What a mixed oily and charged surface asks of a small helical binder

This site poses a mixed chemical problem. Oily helix residues lie beside an acidic side chain, while a strand lysine and a glycine-rich loop carrying arginine, tyrosine and proline line the rest. A binder must bury grease without stranding charge. The target is the C-terminal domain of a competence/damage-inducible CinA protein from Pseudomonadota.

Target sequence: MTPDTSDTALRGLAERLGEAARINHHMLVTAESCTGGWIAKTLTDIAGSSAWFGCGIVAYSYEAKQSLLSVRPQTLEQYGAVSRETVIEMVSGALANTGATIAVAVTGIAGPGGGTDDKPVGTVWIAWKRRGGYPMAEVFHFDGDREAVRRKTVAAALHAMQSLTG

Our binder is a 72-residue helical miniprotein, and it serves as the first template.

Starting binder sequence: SREEAEKAFNFFVDLYKSFDSPEDFYEYVKENKDAIKEEFKEIYKGYDDKDFETFLQYLEYYIAEDEYAARR

Every structure here is computed, and every effect I report rests on how a structure prediction model scores the interface; nothing is measured, so real binding remains unknown.

The first round makes three substitutions on the binder's helix 3: glutamate in place of Gln57, methionine in place of Ala64, and glutamine in place of Glu65. Gln57 hydrogen-bonds to target Glu89, and Ala64 only grazes target Ala96. Glu65 does far more: it packs on target Leu95 and Ala96, forms a salt bridge with Lys129, and hydrogen-bonds to the backbone of Gly132, while its own backbone hydrogen-bonds to Arg131. With the template as baseline, the trio is predicted to lower affinity for the target by a wide margin. The model finds no placement it trusts. One likely factor is that glutamine, being neutral, cannot replace the salt bridge to Lys129. The template stays.

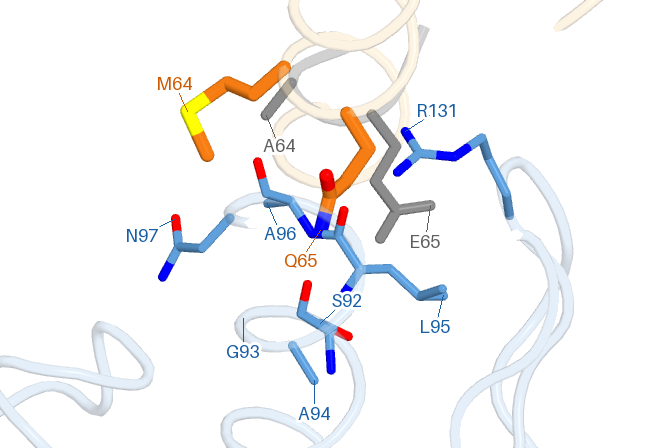
Glutamine in place of Glu65 and methionine in place of Ala64, laid onto the earlier pose near target Leu95, Ala96 and Arg131, with old side chains gray, new ones orange and target residues blue. In every panel, a dashed line is a polar contact in that particular model; a bond that most other predictions lack is treated as absent in the text.

Next comes a single substitution, phenylalanine in place of Glu65, at that same hub of contacts with Leu95, Ala96, Lys129, Arg131 and Gly132. It is expected to weaken binding severely. Again there is no reliable pose to read. Phenylalanine offers plenty of oily surface but no charge for Lys129, which probably matters here. The template is unchanged.

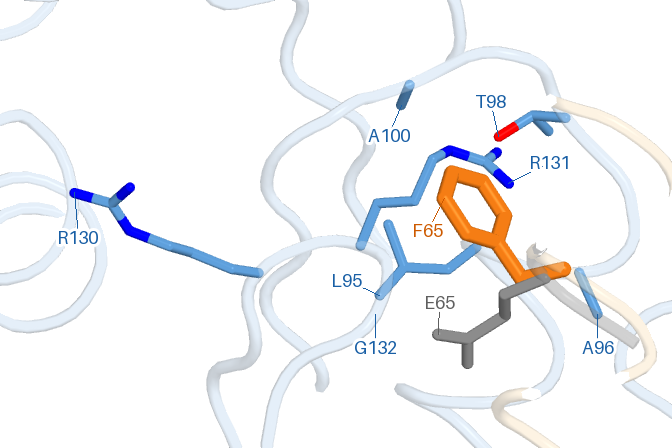
Phenylalanine in place of Glu65, laid onto the earlier pose near target Leu95, Ala96, Arg131 and Gly132.

Now three substitutions together: isoleucine in place of Val13 on helix 1, methionine in place of Tyr44 in a loop, and threonine in place of Gln57. Neither Val13 nor Tyr44 holds a steady target contact; Gln57 has its hydrogen bond to Glu89. Compared with the template, this variant is predicted to reduce affinity for the target, a plain loss rather than a drastic one. The pose is too uncertain to supply a cause, and the round cannot say which substitution is responsible. We keep the template.

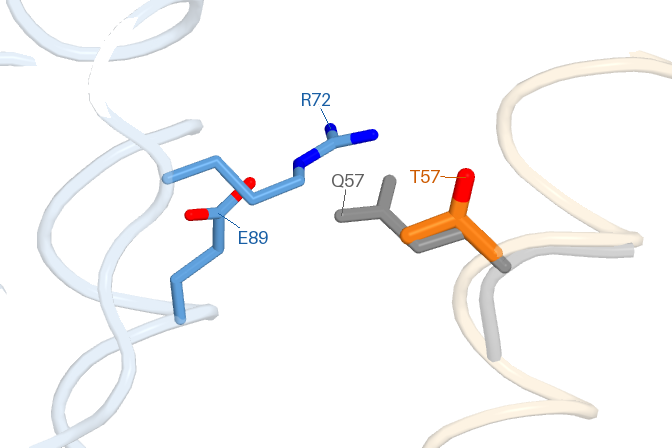
Threonine in place of Gln57, with target Arg72 and Glu89.

The following round puts lysine in place of Arg2, aspartate in place of Glu6 and glycine in place of Tyr58. On helix 1, Arg2 packs against target Met136 and Glu6 against Tyr134. On helix 3, Tyr58 covers Ile88, Tyr134 and Pro135. With these three installed, the binder is predicted to prove far inferior. No dependable interface emerges. Glycine has no side chain to replace the tyrosine ring, a plausible contributor, though the three changes are not separated. The template holds.

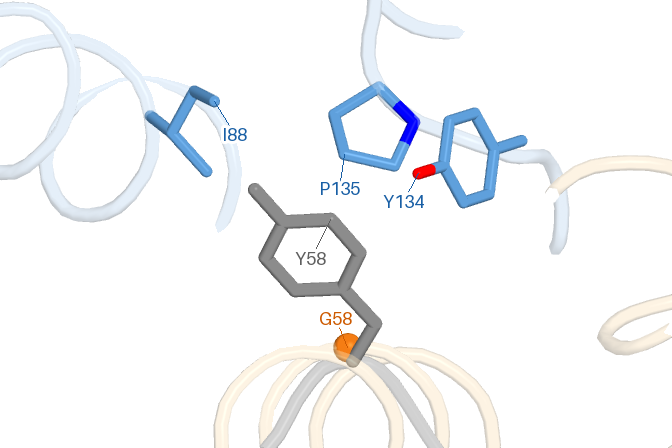
Glycine in place of Tyr58, laid onto the earlier pose near target Ile88, Tyr134 and Pro135.

Here tyrosine replaces Arg2, arginine replaces Lys50, and phenylalanine again replaces Glu65. Arg2 sits on Met136, Lys50 on helix 3 makes a salt bridge with target Glu85, and Glu65 holds its cluster around Lys129. Against the template as baseline, the predicted affinity for the target drops sharply. The model cannot settle on an interface. Since phenylalanine at 65 also does badly alone, losing the acid there is a reasonable suspect; the other two remain unjudged. Nothing is carried forward.

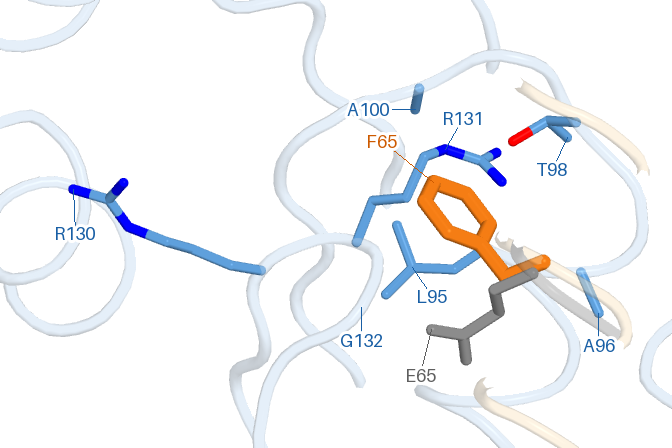
Phenylalanine in place of Glu65, laid onto the earlier pose near target Leu95, Ala96, Arg131 and Gly132.

Another trio: isoleucine in place of Phe9, tyrosine in place of Gln57 and serine in place of Glu65. Phe9, on helix 1, packs on target Gly133 and Tyr134; Gln57 and Glu65 play the roles already described. Together these are expected to weaken binding greatly. The predicted pose is not trustworthy. Serine is both short and uncharged, so it probably cannot do Glu65's work at Lys129, but the blame may be shared. The template remains.

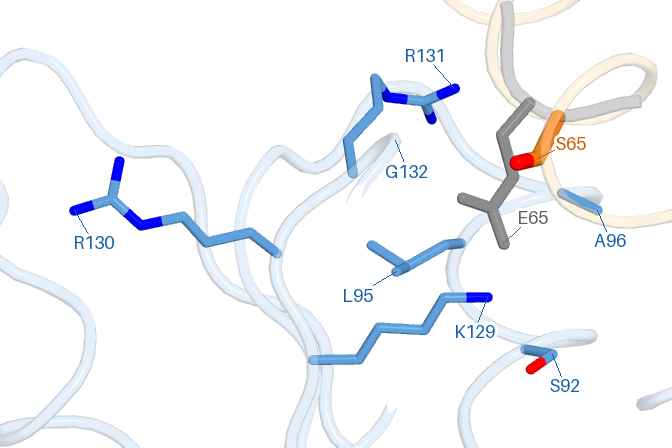
Serine in place of Glu65, laid onto the earlier pose near target Leu95, Ala96, Lys129 and Gly132.

This round places lysine for Tyr47, a loop residue without steady target contact, isoleucine for Gln57, and aspartate for Tyr58, the ring resting on Ile88, Tyr134 and Pro135. Compared with the template, the variant is predicted to reduce affinity for the target heavily. No firm pose survives. Aspartate puts a small charged group where a large aromatic one met mostly oily neighbors, a likely but unisolated problem. We return to the template.

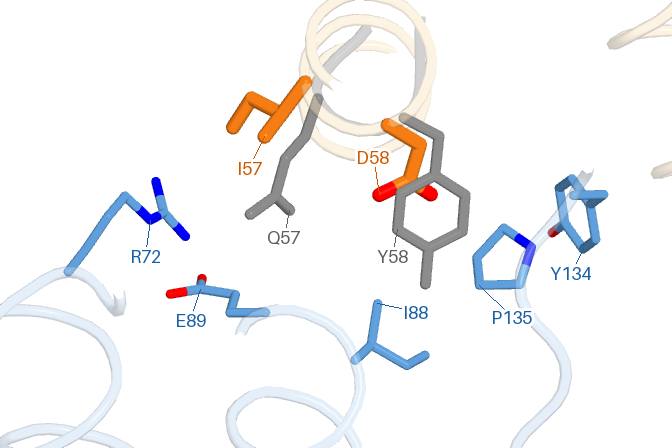
Aspartate in place of Tyr58 and isoleucine in place of Gln57, laid onto the earlier pose near target Arg72, Ile88, Glu89 and Tyr134.

A single substitution now: glycine in place of Ala5 on helix 1, where the alanine packs on target Tyr134. With it installed, the binder is predicted to prove superior, by a plain margin. Yet glycine just brushes Tyr134, so the contacts do not explain the gain. Gly5 is carried into the new template.

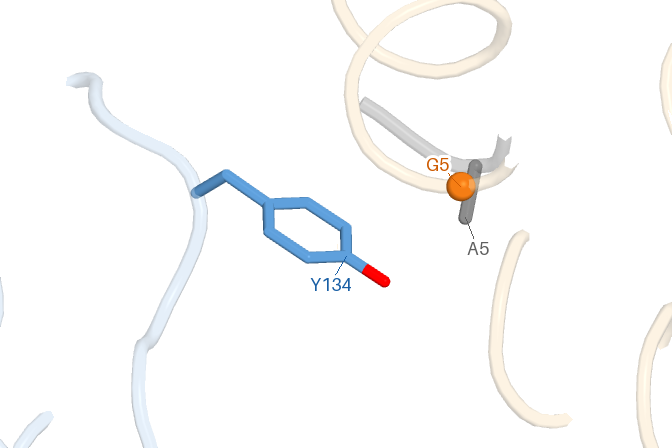
Glycine in place of Ala5, with target Tyr134.

On that template, aspartate takes the place of Phe9, whose ring lies against Gly133 and Tyr134. With the template as baseline, this one change is predicted to lower affinity for the target drastically. The model offers no credible docking. Trading a large oily ring for a small charged group presumably forfeits the packing. The template stands.

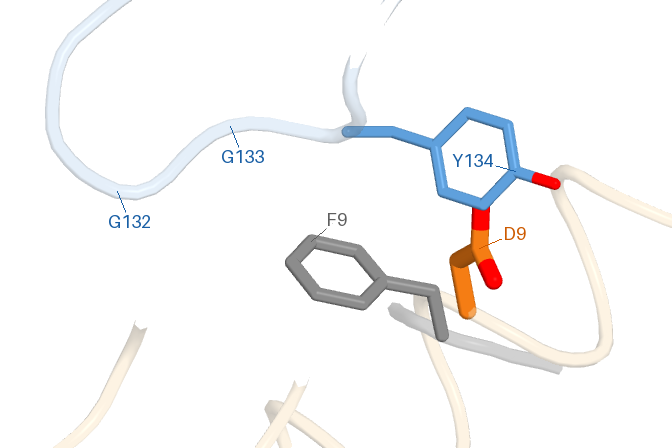
Aspartate in place of Phe9, laid onto the earlier pose near target Gly132, Gly133 and Tyr134.

Three aromatic positions change next: tyrosine for Phe9, aspartate for Tyr62 and lysine for Tyr68. Tyr62 and Tyr68 are on helix 3, the first packing on Gly132, the second on target Thr98 and Gly99. This set is expected to weaken binding severely. The pose is again unreliable. Two rings give way to charged, non-aromatic side chains, which may cost packing, though no single change can be blamed. The template is kept.

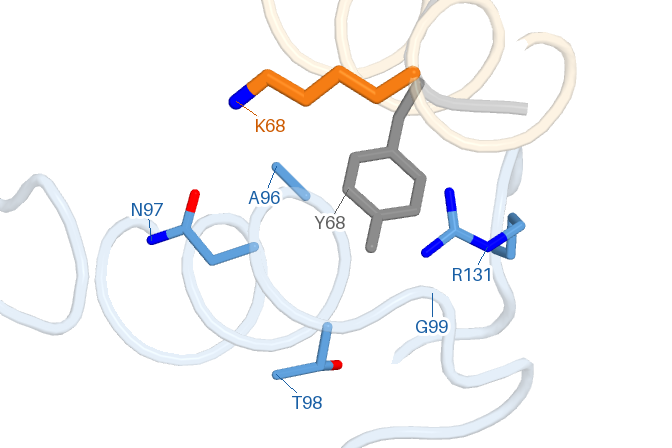
Lysine in place of Tyr68, laid onto the earlier pose near target Asn97, Thr98, Gly99 and Arg131.

Isoleucine in place of Gln57 now gets a round alone, giving up the hydrogen bond to Glu89. Compared with the template, it is predicted to preserve affinity for the target. Ile57 lightly touches target Arg72 instead. The lost polar contact seems dispensable in this setting. A tie changes nothing, so Gln57 stays in the template.

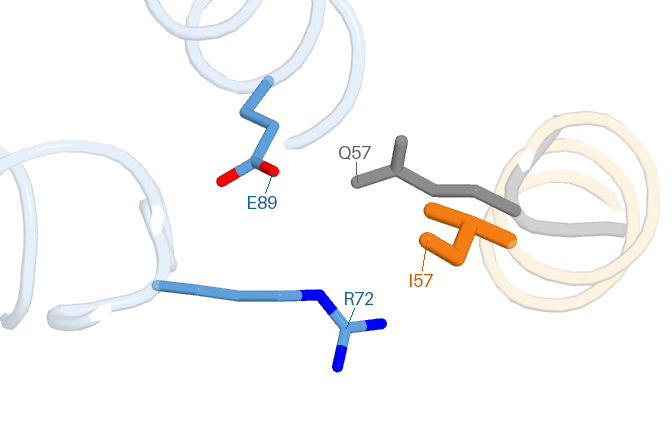
Isoleucine in place of Gln57, with target Arg72 and Glu89.

The same isoleucine returns with two partners: glutamine in place of Arg2, which packs on Met136, and leucine in place of Phe12, a helix 1 residue without steady target contact. With all three installed, the binder is predicted to prove plainly superior. Gln2 still packs on Met136, Leu12 still makes no steady contact, and Ile57 now packs on target Arg72. Tyr61 also gains packing on Gly93 and hydrogen bonds to Glu89 and the backbone of Ser70. Those added contacts may underlie the gain, but its source among the three is unresolved. All three join the template.

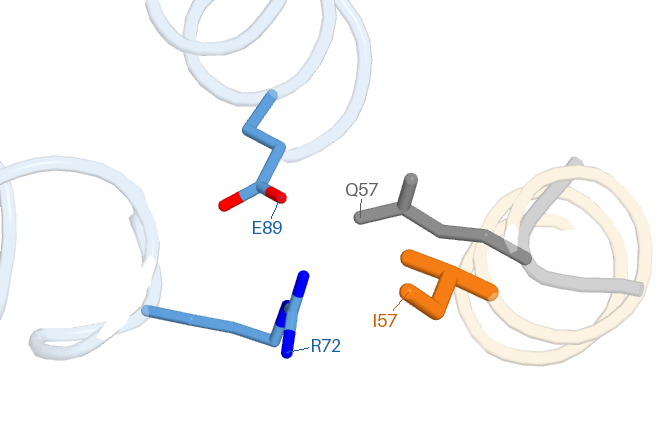
Isoleucine in place of Gln57, with target Arg72 and Glu89.

Threonine then replaces Glu6, which packs on Tyr134. With the template as baseline, this single substitution is predicted to lower affinity for the target, plainly though not drastically. Thr6 makes only faint contact with Tyr134 and Met136. Its smaller side chain probably covers less surface. Glu6 is retained.

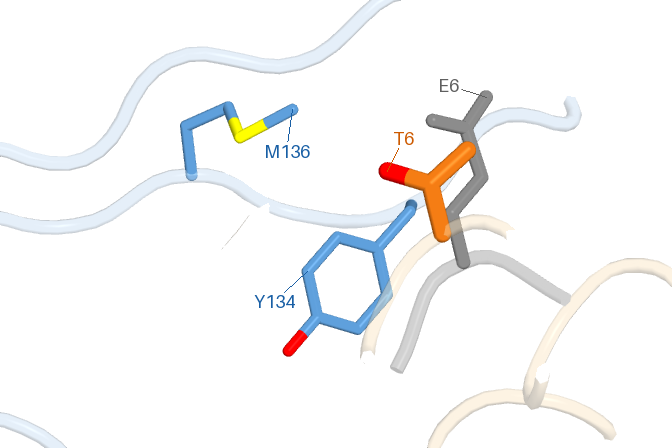
Threonine in place of Glu6, with target Tyr134 and Met136.

Near the end of helix 3, aspartate replaces Ala69, which has no steady target contact. This one change is expected to improve binding by a large margin. Asp69 forms a salt bridge with target Arg131, and the neighboring Tyr68 gains a hydrogen bond to the backbone of Gly99. The binder's own Arg72 lies close to Arg131, an awkward pairing of like charges. Opposite charge at 69 is the likely source of the benefit. Asp69 enters the template.

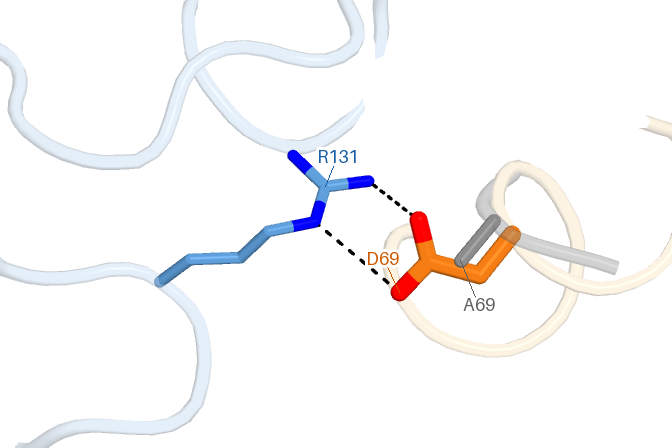
Aspartate in place of Ala69, with target Arg131.

Tryptophan in place of Phe40 takes us to helix 2, away from any steady target contact. Compared with the template, it is predicted to preserve affinity for the target. Trp40 makes no steady contact either, which fits the near-tie. Phe40 remains.

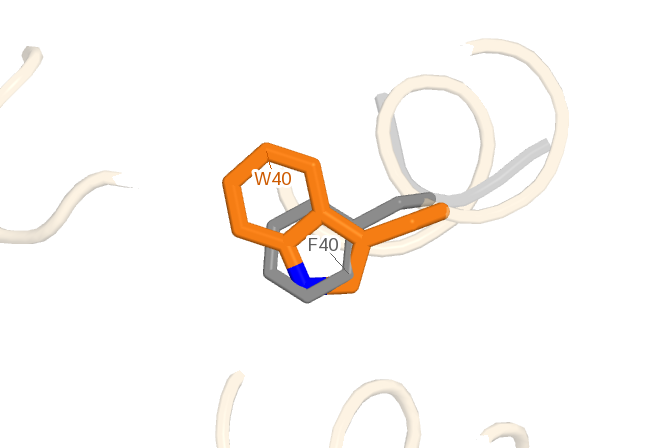
Tryptophan in place of Phe40, with no target residue close enough to be drawn.

Back at 69, glutamate replaces Asp69, keeping the charge but lengthening the side chain. With it installed, the binder is predicted to prove plainly inferior. Glu69 keeps the salt bridge with Arg131 and even packs on it, so the contacts do not account for the loss; the extra length may simply suit this spot less well. Asp69 stays.

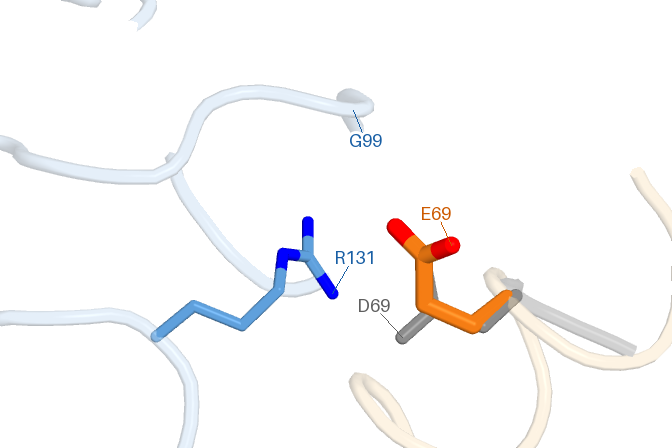
Glutamate in place of Asp69, with target Gly99 and Arg131.

Three helix 3 substitutions follow: threonine for Lys50, methionine for Glu65 and asparagine for Asp69. In the current template Lys50 barely meets target Tyr79, Glu65 keeps its full cluster and also packs on Arg131, and Asp69 holds its salt bridge. Against the template as baseline, predicted affinity for the target falls steeply. The binder shifts on the surface. Met65 packs on target Arg72, Asn69 has no steady contact, and Thr50 grazes Arg84. Thr54 gains Ile88 and Ile57 moves onto Arg84 and Glu85, while Gln2 loses Met136 and Phe9 loses Gly133. Removing both acids probably costs the salt bridges to Lys129 and Arg131. The template is untouched.

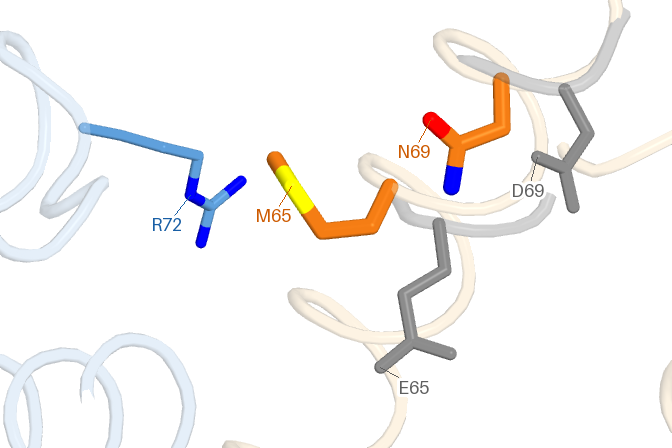
Methionine in place of Glu65 and asparagine in place of Asp69, with the old binder laid onto the new pose near target Arg72.

One more trio: alanine in place of Gly5, histidine in place of Ile57, and methionine in place of Leu59, which has no steady target contact. Gly5 skims Tyr134; Ile57 packs on target Arg72. Together they are expected to weaken binding, plainly but not drastically. Ala5 packs on Tyr134 once more, His57 both packs on and hydrogen-bonds to Arg72, and Met59 stays out of steady contact. Tyr61, however, loses its hydrogen bond to Glu89, which may contribute. The template survives.

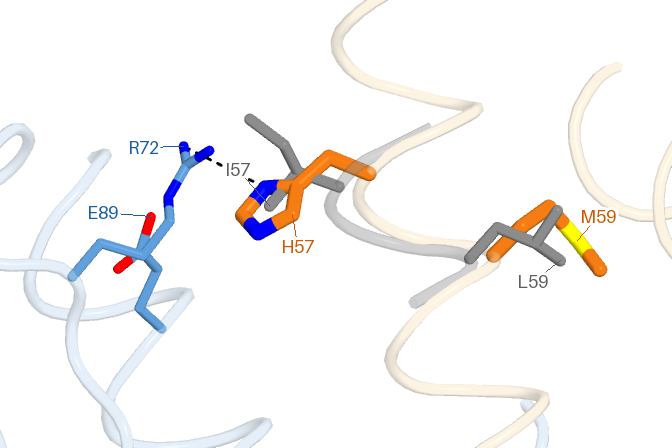
Histidine in place of Ile57 and methionine in place of Leu59, with target Arg72 and Glu89.

The overall best design therefore carries Gln2, Gly5, Leu12, Ile57 and Asp69, and it is predicted to be far better than the starting binder.

Best binder sequence: SQEEGEKAFNFLVDLYKSFDSPEDFYEYVKENKDAIKEEFKEIYKGYDDKDFETFLIYLEYYIAEDEYDARR

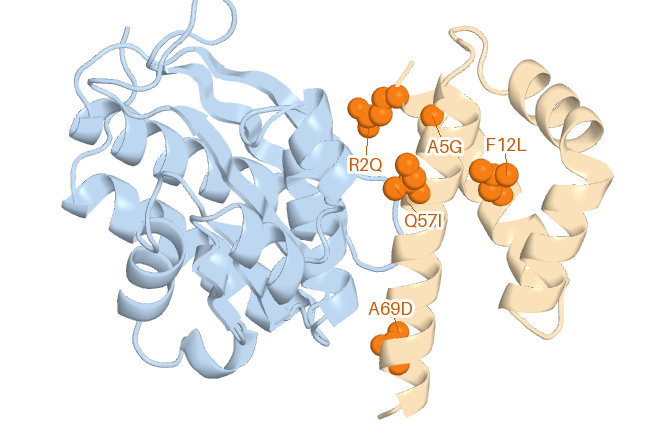
The whole final complex, target pale blue and binder pale orange, with the side chains that differ from the start as orange spheres.

So what does this target want from a binder? The predictions favor an acid at each of two places on helix 3. Glutamate at 65 faces Lys129, and every replacement tried there scores far worse, although only phenylalanine is tested alone. Aspartate at 69 faces Arg131; alanine and glutamate each fall short of it in direct comparison, and asparagine does so only in company.

They also favor a large aromatic ring at 9, against Gly133 and Tyr134. Aspartate there fails badly alone, while isoleucine and tyrosine are tried only in mixed sets. Tyrosines at 58, 61, 62 and 68 line the rest of the modelled contact. Keeping them looks prudent, but the losses at 58, 62 and 68 come from combined changes, and 61 is never varied.

Glutamate at 6 is favored over threonine, and glycine at 5 over alanine, for reasons the contacts leave open. Position 57 is more tolerant: glutamine and isoleucine score alike in the one direct comparison. What to avoid, on these predictions, is stripping the acids that face Lys129 and Arg131, or putting a charge where Phe9 meets the glycine-rich loop.